Building up a minibinder against a UrcA family protein

The target was a UrcA family protein from Nitrobacteraceae, with the sequence MKFRSRFVLAGVGLLVVIAPAKAQSQRVIVEQGGGLRQEGSVRVQTSINFFVAGPTGDSEEAQKLRDRARRTVYEMAARECDLLREVLARDCRMESVNTNINRQFGPQQAEGFNISGSMGFQITLK

The starting design was this 87-residue minibinder: MSKKLFEDLSIEEIEEILEEVYEAKEEFLRELYDYLSSSNKKEAKLKIDIRKKIDPDGEKYIIEFEIKFSGNNLTKRKKFERIKKSQ

The two are predicted to dock like this:
């Protein structure tokens, strides 16, 4: 008997992909392609935080604002390996991207969203 | 003694400055190669902060990078200013 029973969960594991419910503002996990130990191997973790003013309720406008903010983080993540290869890295792969978007409102606070993006990369130095 | 006044950013402004962020990050990262290549450290944490300030000369974007290396508390920080075009 092989590991086929592990993939019973993979056959049923398509059942377990519950993450999709609200995944549009959730983290994206990129699997590692190969875990070879290499000389000059470095993990680079990048975080970005910014606030954007705008509506935060249940309106279509607020949802579009959240979507644009999340897209901004993903666009940065998509460019990161190219940039790292230009200046530091011989090889680069993305390990993770996470986005958190939190509403800000209240007395003496601008209404809007605080965006926290974090992304992880494994590189080998030139 | 005048304090900087930071203003809220719009999503349009964030989208507009992304290329400037990439250019500044490239410059910042090039300064770090020697530290990483000579270091026995296996992890670096880069933080990016974007703000808008108002000066008498006009609006400016502030792009700040901070990188920390595992194990020996080395922190490098650099701030870039970019003039916001009035259009």
């Amino acid at each position: 008997m092989k590991f086929r029973s592990r993939f019973v969960l993979a056959g049923v594991g398509l059942l377990v992909v519950i993450a999709p419910a609200k995944a549009q503002s959730q983290r994206v996990i990129v699997e590692q392609g190969g875990g070879l130990r290499q000389e000059g191997s470095v993990r680079v973790q990048t975080s970005i935080n910014f606030f954007v003013a705008g509506p935060t309720g249940d309106s279509e406008e607020a949802q579009k604002l959240r979507d644009r903010a999340r897209r901004t983080v993903y666009e940065m993540a998509a460019r990161e390996c190219d940039l790292l290869r230009e200046v530091l890295a011989r090889d680069c792969r993305m390990e993770s991207v996470n986005t958190n978007i939190n509403r800000q409102f209240g007395p003496q606070q601008a209404e809007g969203f605080n965006i926290s993006g974090s992304m992880g990369f494994q590189i080998t130095l030139k | 003694m005048s304090k900087k006044l930071f203003e809220d950013l719009s999503i349009e402004e964030i989208e507009e400055i992304l290329e400037e962020v990439y250019e500044a990050k490239e410059e910042f990262l090039r300064e770090l190669y020697d530290y990483l290549s000579s270091s026995n450290k296996k992890e670096a944490k880069l933080k990016i902060d974007i703000r808008k300030k108002i000066d008498p000369d006009g609006e400016k974007y502030i792009i700040e990078f901070e990188i920390k290396f595992s194990g020996n508390n080395l922190t490098k920080r650099k701030k870039f200013e970019r003039i916001k075009k009035s259009q």

The site combined a strand edge with a helical face. Binder residues 42 to 48 paired through their backbone with target Arg43 to Asn49. The binder's first helix lay across target Phe50, Met76, Leu83, Val87 and Leu88, and formed salt bridges with target Arg68, Arg79 and Glu80. None of these binders was made or tested, so all structures and binding effects are predictions. Each round applied swaps to the current lead, initially the starting design, and they were kept only if it was overtaken.

Round 1 combined D8N, S37K and L46A. Predicted binding strength was far lower than for the current lead. At binder position 46, alanine kept the strand's backbone hydrogen bonds but lost leucine's contact with target Thr46. Binder Leu18 also lost target Thr72 and Met76, and the new Asn8 moved from target Phe51 to Ala53. Thinner packing was a plausible cause.

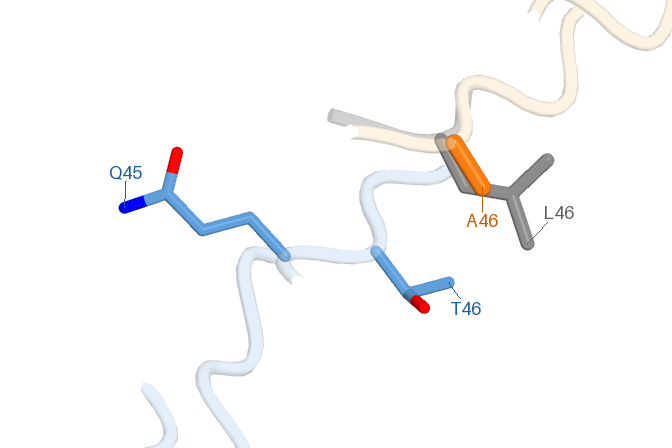
L46A near target Gln45 and Thr46, with the old side chain gray, the new one orange and target residues blue. The close-ups each come from a single predicted structure, whose polar contacts are dashed; the discussion ignores those that don't recur across predictions.

Round 2 introduced I14V, L18M, K25Q and K45I. Compared with the current lead, this binder showed a gain in predicted affinity. Its flexible Met18 reached target Ile48 while retaining Thr72 and Met76, and its smaller Val14 still met target Phe50. Binder Gln25 replaced a salt bridge to target Glu80 with a hydrogen bond, and binder Ile50 gained contact with target Ile48. Fuller nonpolar packing may have helped, though no swap was isolated. All four were carried forward in the new lead.

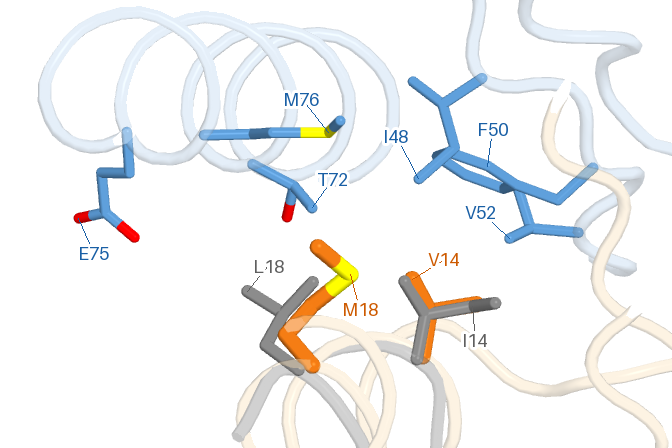
L18M and I14V among target Ile48, Phe50, Thr72 and Met76.

Round 3 made E27D, L36I and L46A. The variant was predicted to associate less readily than the current lead. Branched isoleucine at binder position 36 kept target Leu125 but lost Leu88, and binder Ile48 lost a hydrogen bond to target Asn49. Binder Ala46 still reached target Thr46 this time, so its recurrence in a design predicted to be weaker was only suggestive.

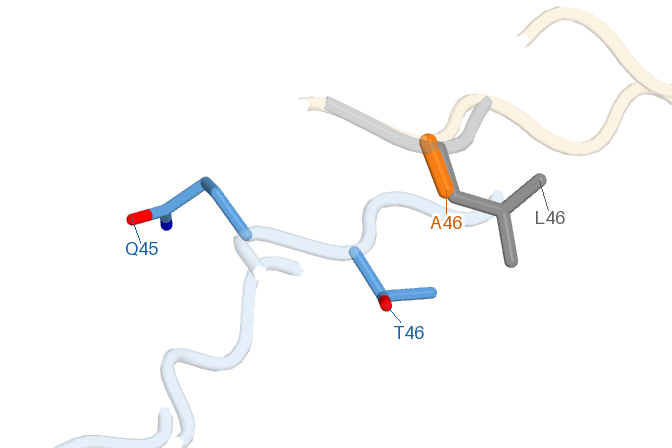
L46A beside target Gln45 and Thr46.

Round 4 brought S10R, E19F, L36F and I48F. The modelled variant bound less tightly than the current lead. Binder Phe36 added target Val42 and Val44, and binder Phe48 added target Thr46 and Met76. However, phenylalanine at binder position 19 gave up the salt bridge to target Arg79 and found no steady replacement. The extra nonpolar contact may not have repaid that loss, or the rings may have fitted poorly.

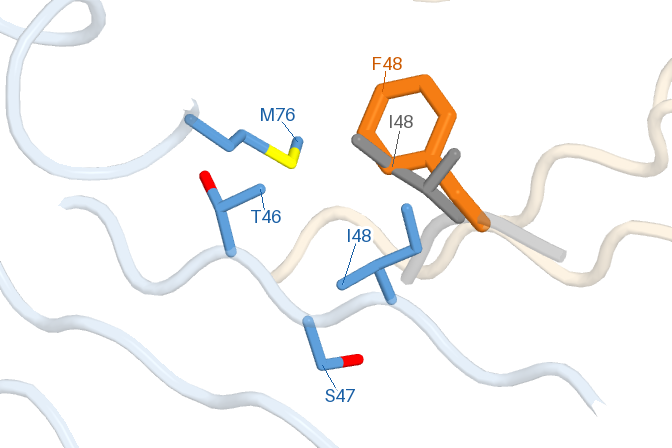
I48F near target Thr46, Ile48 and Met76.

Round 5 applied E26D, K42E and E43L. Modelling suggested that the binder retained its affinity. Its shorter Asp26 lost target Leu83 and Val87 and remained near the like charge of target Glu86, while its Leu43 gained target Arg43 and Gln45. Binder position 42 kept its hydrogen bonding to target Arg43 despite charge reversal, as suits a backbone contact.

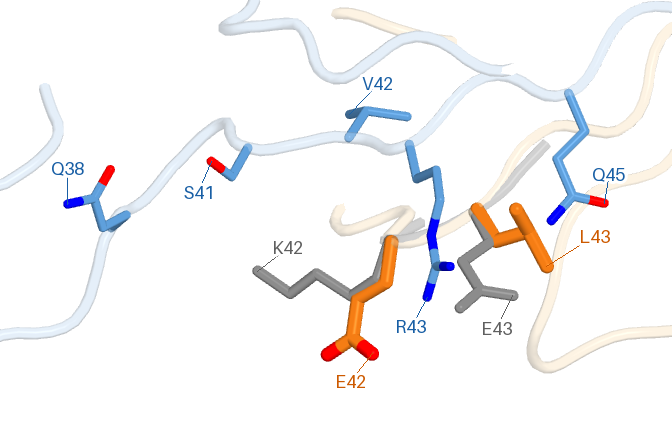
K42E and E43L alongside target Val42, Arg43 and Gln45.

Round 6 combined A44K, D49R and I50S. The predicted effect was much weaker binding, and the binder shifted position. Its Lys44 lost the backbone bonds that alanine had made with target Arg43 and Gln45. Its Ser50 gave up packing against target Ile48 and paired with target Gln45 and Ser47 instead of Asn49. The strand had apparently slipped out of register, perhaps because polar side chains had replaced two nonpolar ones.

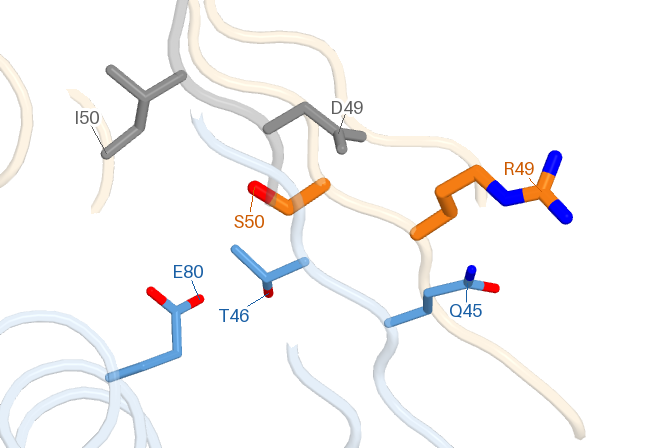
I50S and D49R near target Gln45, Thr46 and Glu80, with the old binder laid onto the new pose.

Round 7 tried D8E, M18A, A44I and I45K. Computed binding strength was about level with the current lead. Alanine at binder position 18 lost target Ile48 and Thr72, keeping only Met76. Binder Ile44 preserved the strand pairing and added target Val42, so gains along the strand may have offset losses along the helix.

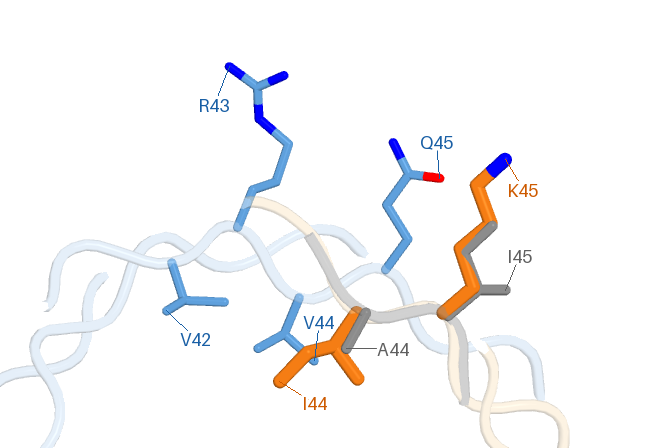
A44I and I45K beside target Val42, Arg43, Val44 and Gln45.

Round 8 introduced D8I, I11L and Y33M. Against the current lead, predicted affinity showed essentially no change. Binder Leu11 kept isoleucine's contacts with target Leu65, Arg68 and Ala69 and added Val52, suggesting that either nonpolar shape fitted. Binder Met33 lost tyrosine's packing and hydrogen bond at target Lys126, but held Leu88 and gained Val87.

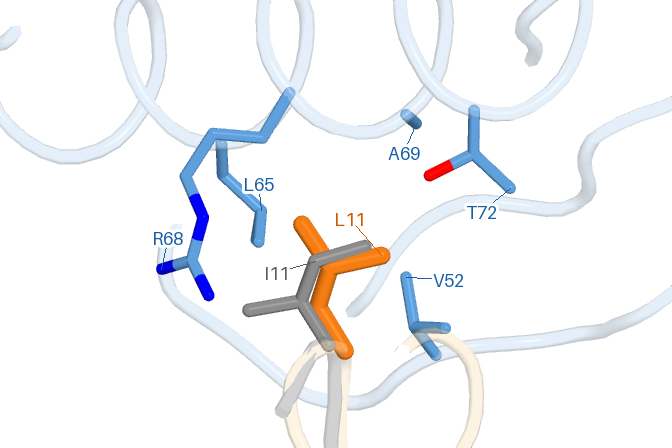
I11L among target Val52, Leu65, Arg68 and Ala69.

Round 9 made D8N, E27D and Y33K. The variant was expected to associate about as readily as the current lead. Binder Asn8 kept target Phe51 and Ala53, and binder position 27 again had no steady contact. Binder Lys33 lost target Leu88 and Lys126 and only grazed Val87, further evidence that the tyrosine was dispensable.

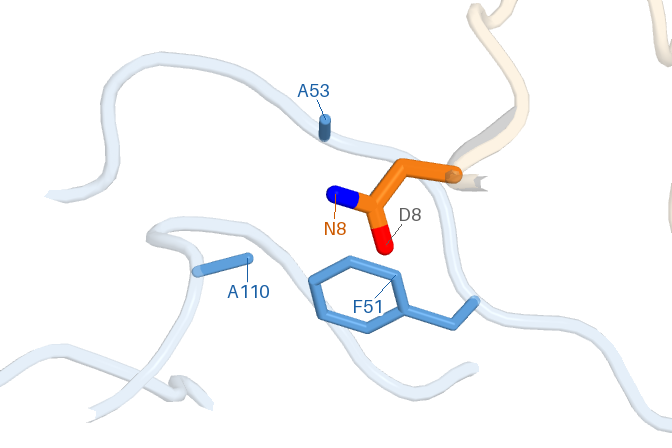
D8N near target Phe51, Ala53 and Ala110.

Round 10 applied S10L, V14F, Y22L and D49T. In the prediction, this variant bound far less tightly than the current lead. Binder Phe14 spread beyond target Phe50 to Ile48 and Thr72, while binder Met18 lost target Ile48, hinting that the ring had crowded its neighbour. Binder Leu22 kept target Arg79 but lost Met76. Farther along the helix, contacts with target Val87 and Leu88 also changed.

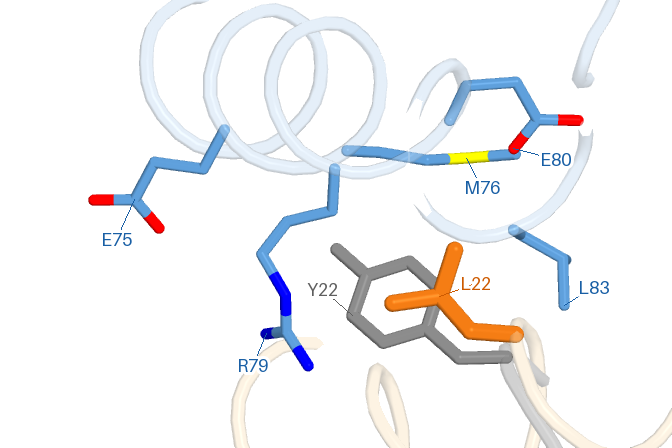
Y22L near target Met76, Arg79 and Leu83.

Round 11 brought Y22N, K42H, A44L and K47R. Modelling indicated that affinity was retained. Binder His42 and Leu44 preserved the backbone pairing, and the leucine added target Val44. Binder Asn22 lost target Met76 and only brushed Arg79 and Leu83. That tolerance suggested that losing the tyrosine was not enough to explain round 10.

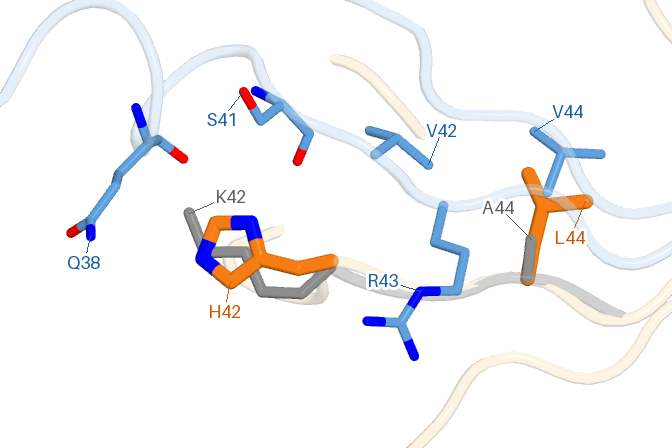
A44L and K42H beside target Val42, Arg43 and Val44.

Round 12 combined E15D, R30A, E43H and I48V. The predicted effect was weaker binding. Binder Asp15 kept the salt bridge to target Arg68 and added a hydrogen bond to Thr72. Binder Val48 preserved the strand pairing but lost an additional hydrogen bond to target Asn49. The binder's Ala30 and Glu26 largely let go of target Val87, and its Leu36 lost target Leu88, so the helix may also have sat less snugly.

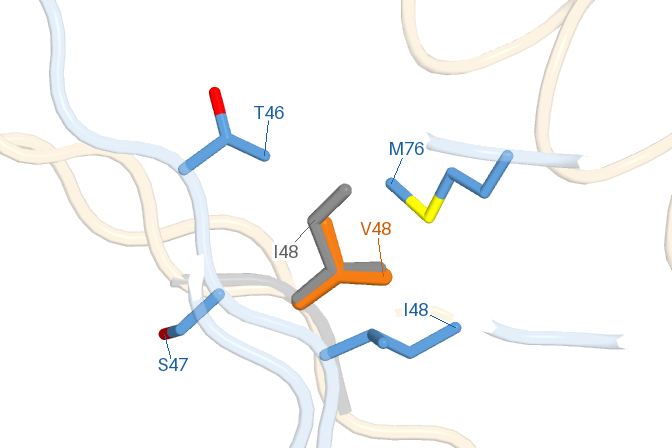
I48V near target Thr46, Ser47, Ile48 and Met76.

Round 13 tried R30Q, I45T, I48V and D49E. Predicted binding strength was lower than for the current lead. Binder Gln30 held target Val87 this time, yet binder Glu26 and Leu36 lost the same contacts as before, and binder Val48 again lacked the additional bond to target Asn49. I48V was the shared swap, which made it a suspect without isolating it.

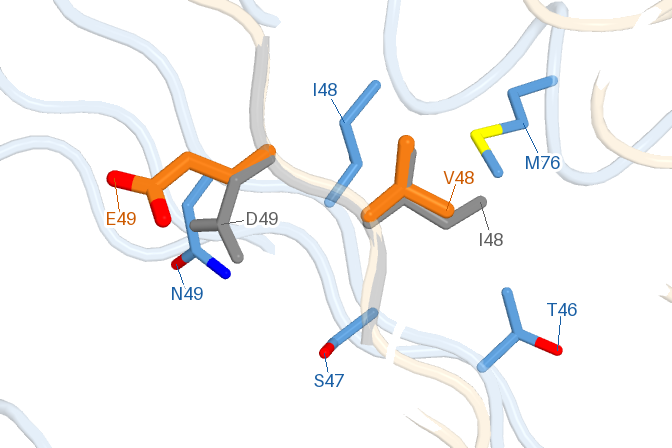
I48V and D49E beside target Ser47, Ile48 and Asn49.

Round 14 introduced V14I, M18A and A44I. Relative to the current lead, the binder showed no real change in computed affinity. Its Ile14 met target Phe50 as valine had. Its Ala18 scarcely reached target Met76, while its Ile44 added target Val42 and Val44. As in round 7, strand packing may have compensated for the missing methionine.

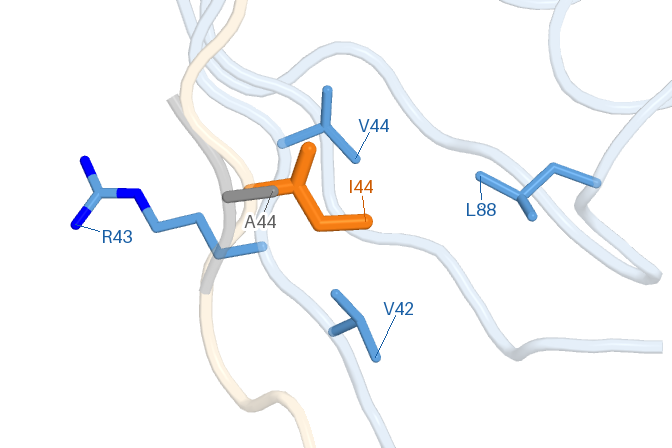
A44I near target Val42, Val44 and Leu88.

Round 15 made I11E, E12D and Q25Y. The variant was predicted to associate far less readily than the current lead. Binder Glu11 abandoned the patch at target Leu65, Arg68 and Ala69 for a salt bridge with Arg71, and the shorter binder Asp12 lost its bridge to target Arg68. Nearby contacts with target Phe50, Phe51 and Ala53 vanished too. This end of the helix seemed to have lifted away, outweighing a new hydrogen bond from binder Tyr25 to target Thr46.

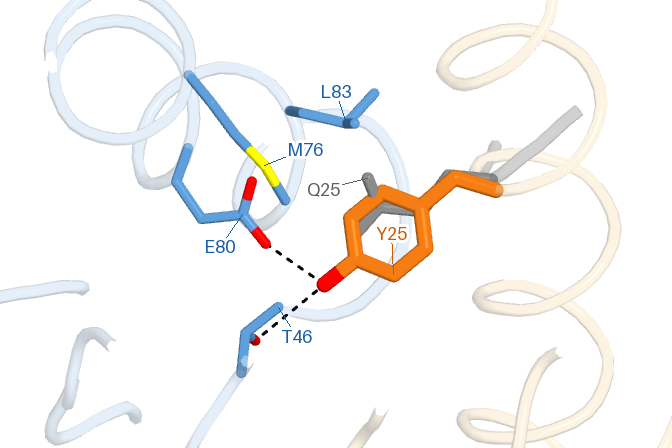
Q25Y among target Thr46, Met76, Glu80 and Leu83.

Round 16 applied Q25R, Y33K, L36I and K47N. The computed variant bound less tightly than the current lead. Binder Arg25 formed a salt bridge with target Glu80 and reached Thr46 and Met76. However, binder Lys33 made only glancing contacts, binder Ile36 lost target Leu125, and binder Lys42 lay near the like charge of target Arg37. As in round 3, isoleucine at position 36 held just one of leucine's two partners, a possible contributor.

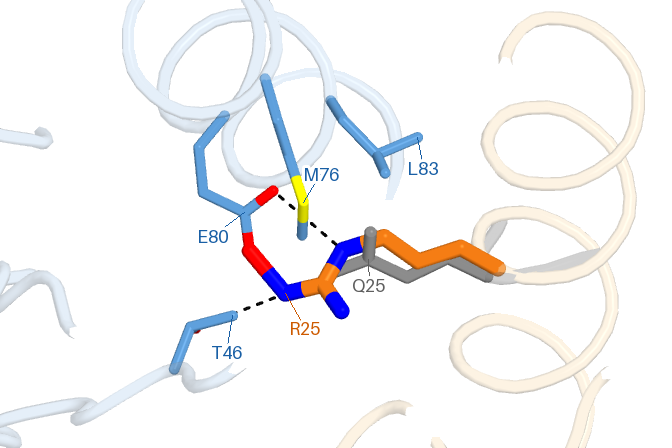
Q25R among target Thr46, Met76, Glu80 and Leu83.

Round 17 brought Y33K, K41I and P56G. Modelling suggested that the binder gained affinity, and it became the lead. Its Lys33 rested against target Leu88 but lost Lys126, its Ile41 only skimmed target Ser41 and Val42 as lysine had, and its position 56 had no steady contact before or after. These contacts did not explain the gain. Since Y33K had also appeared in designs predicted to be level or weaker, the two loop swaps may have mattered.

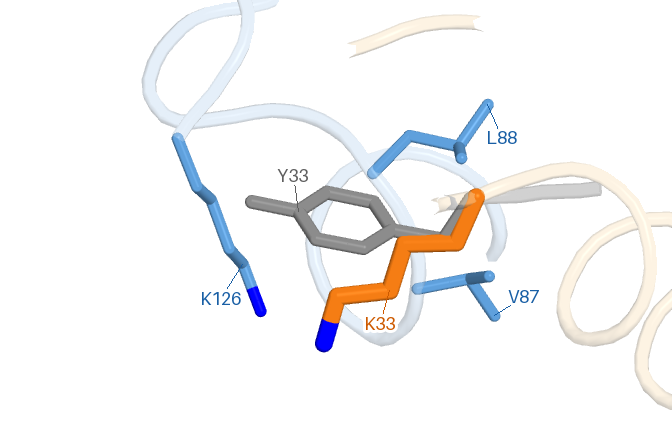
Y33K near target Val87, Leu88 and Lys126.

This last variant was the best overall, with a confidently modelled interface and stronger predicted binding than the starting design. It carried I14V, L18M, K25Q, Y33K, K41I, K45I and P56G, giving the sequence MSKKLFEDLSIEEVEEIMEEVYEAQEEFLRELKDYLSSSNIKEAILKIDIRKKIDGDGEKYIIEFEIKFSGNNLTKRKKFERIKKSQ

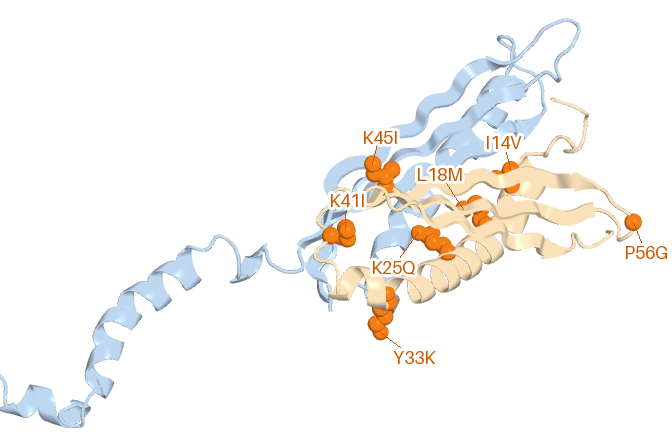
The final complex, with the target pale blue, the binder pale orange and side chains that differ from the start as orange spheres.

The predictions favored a binder strand paired in register with target Arg43 to Asn49, with leucine at binder position 46, isoleucine at 48 and 50, and alanine, isoleucine or leucine at 44. On the binder's helix they favored isoleucine or leucine at 11 against target Leu65 and Ala69, valine or isoleucine at 14 against target Phe50, and leucine at 36 near target Leu88. Methionine at binder position 18 bridged target Ile48, Thr72 and Met76, although alanine was tolerated alongside A44I. The best design also kept binder glutamates 12, 15 and 19 facing target Arg68 and Arg79, and binder Gln25 facing target Glu80. Binder positions 8, 33 and 42 accepted varied side chains.

The predictions disfavored designs with a charge at binder position 11 or 44, an aromatic ring at 14, a smaller residue at 46, 48 or 50, or a lost salt bridge at 12 or 19. Because swaps always came in groups, each of these preferences remained an inference.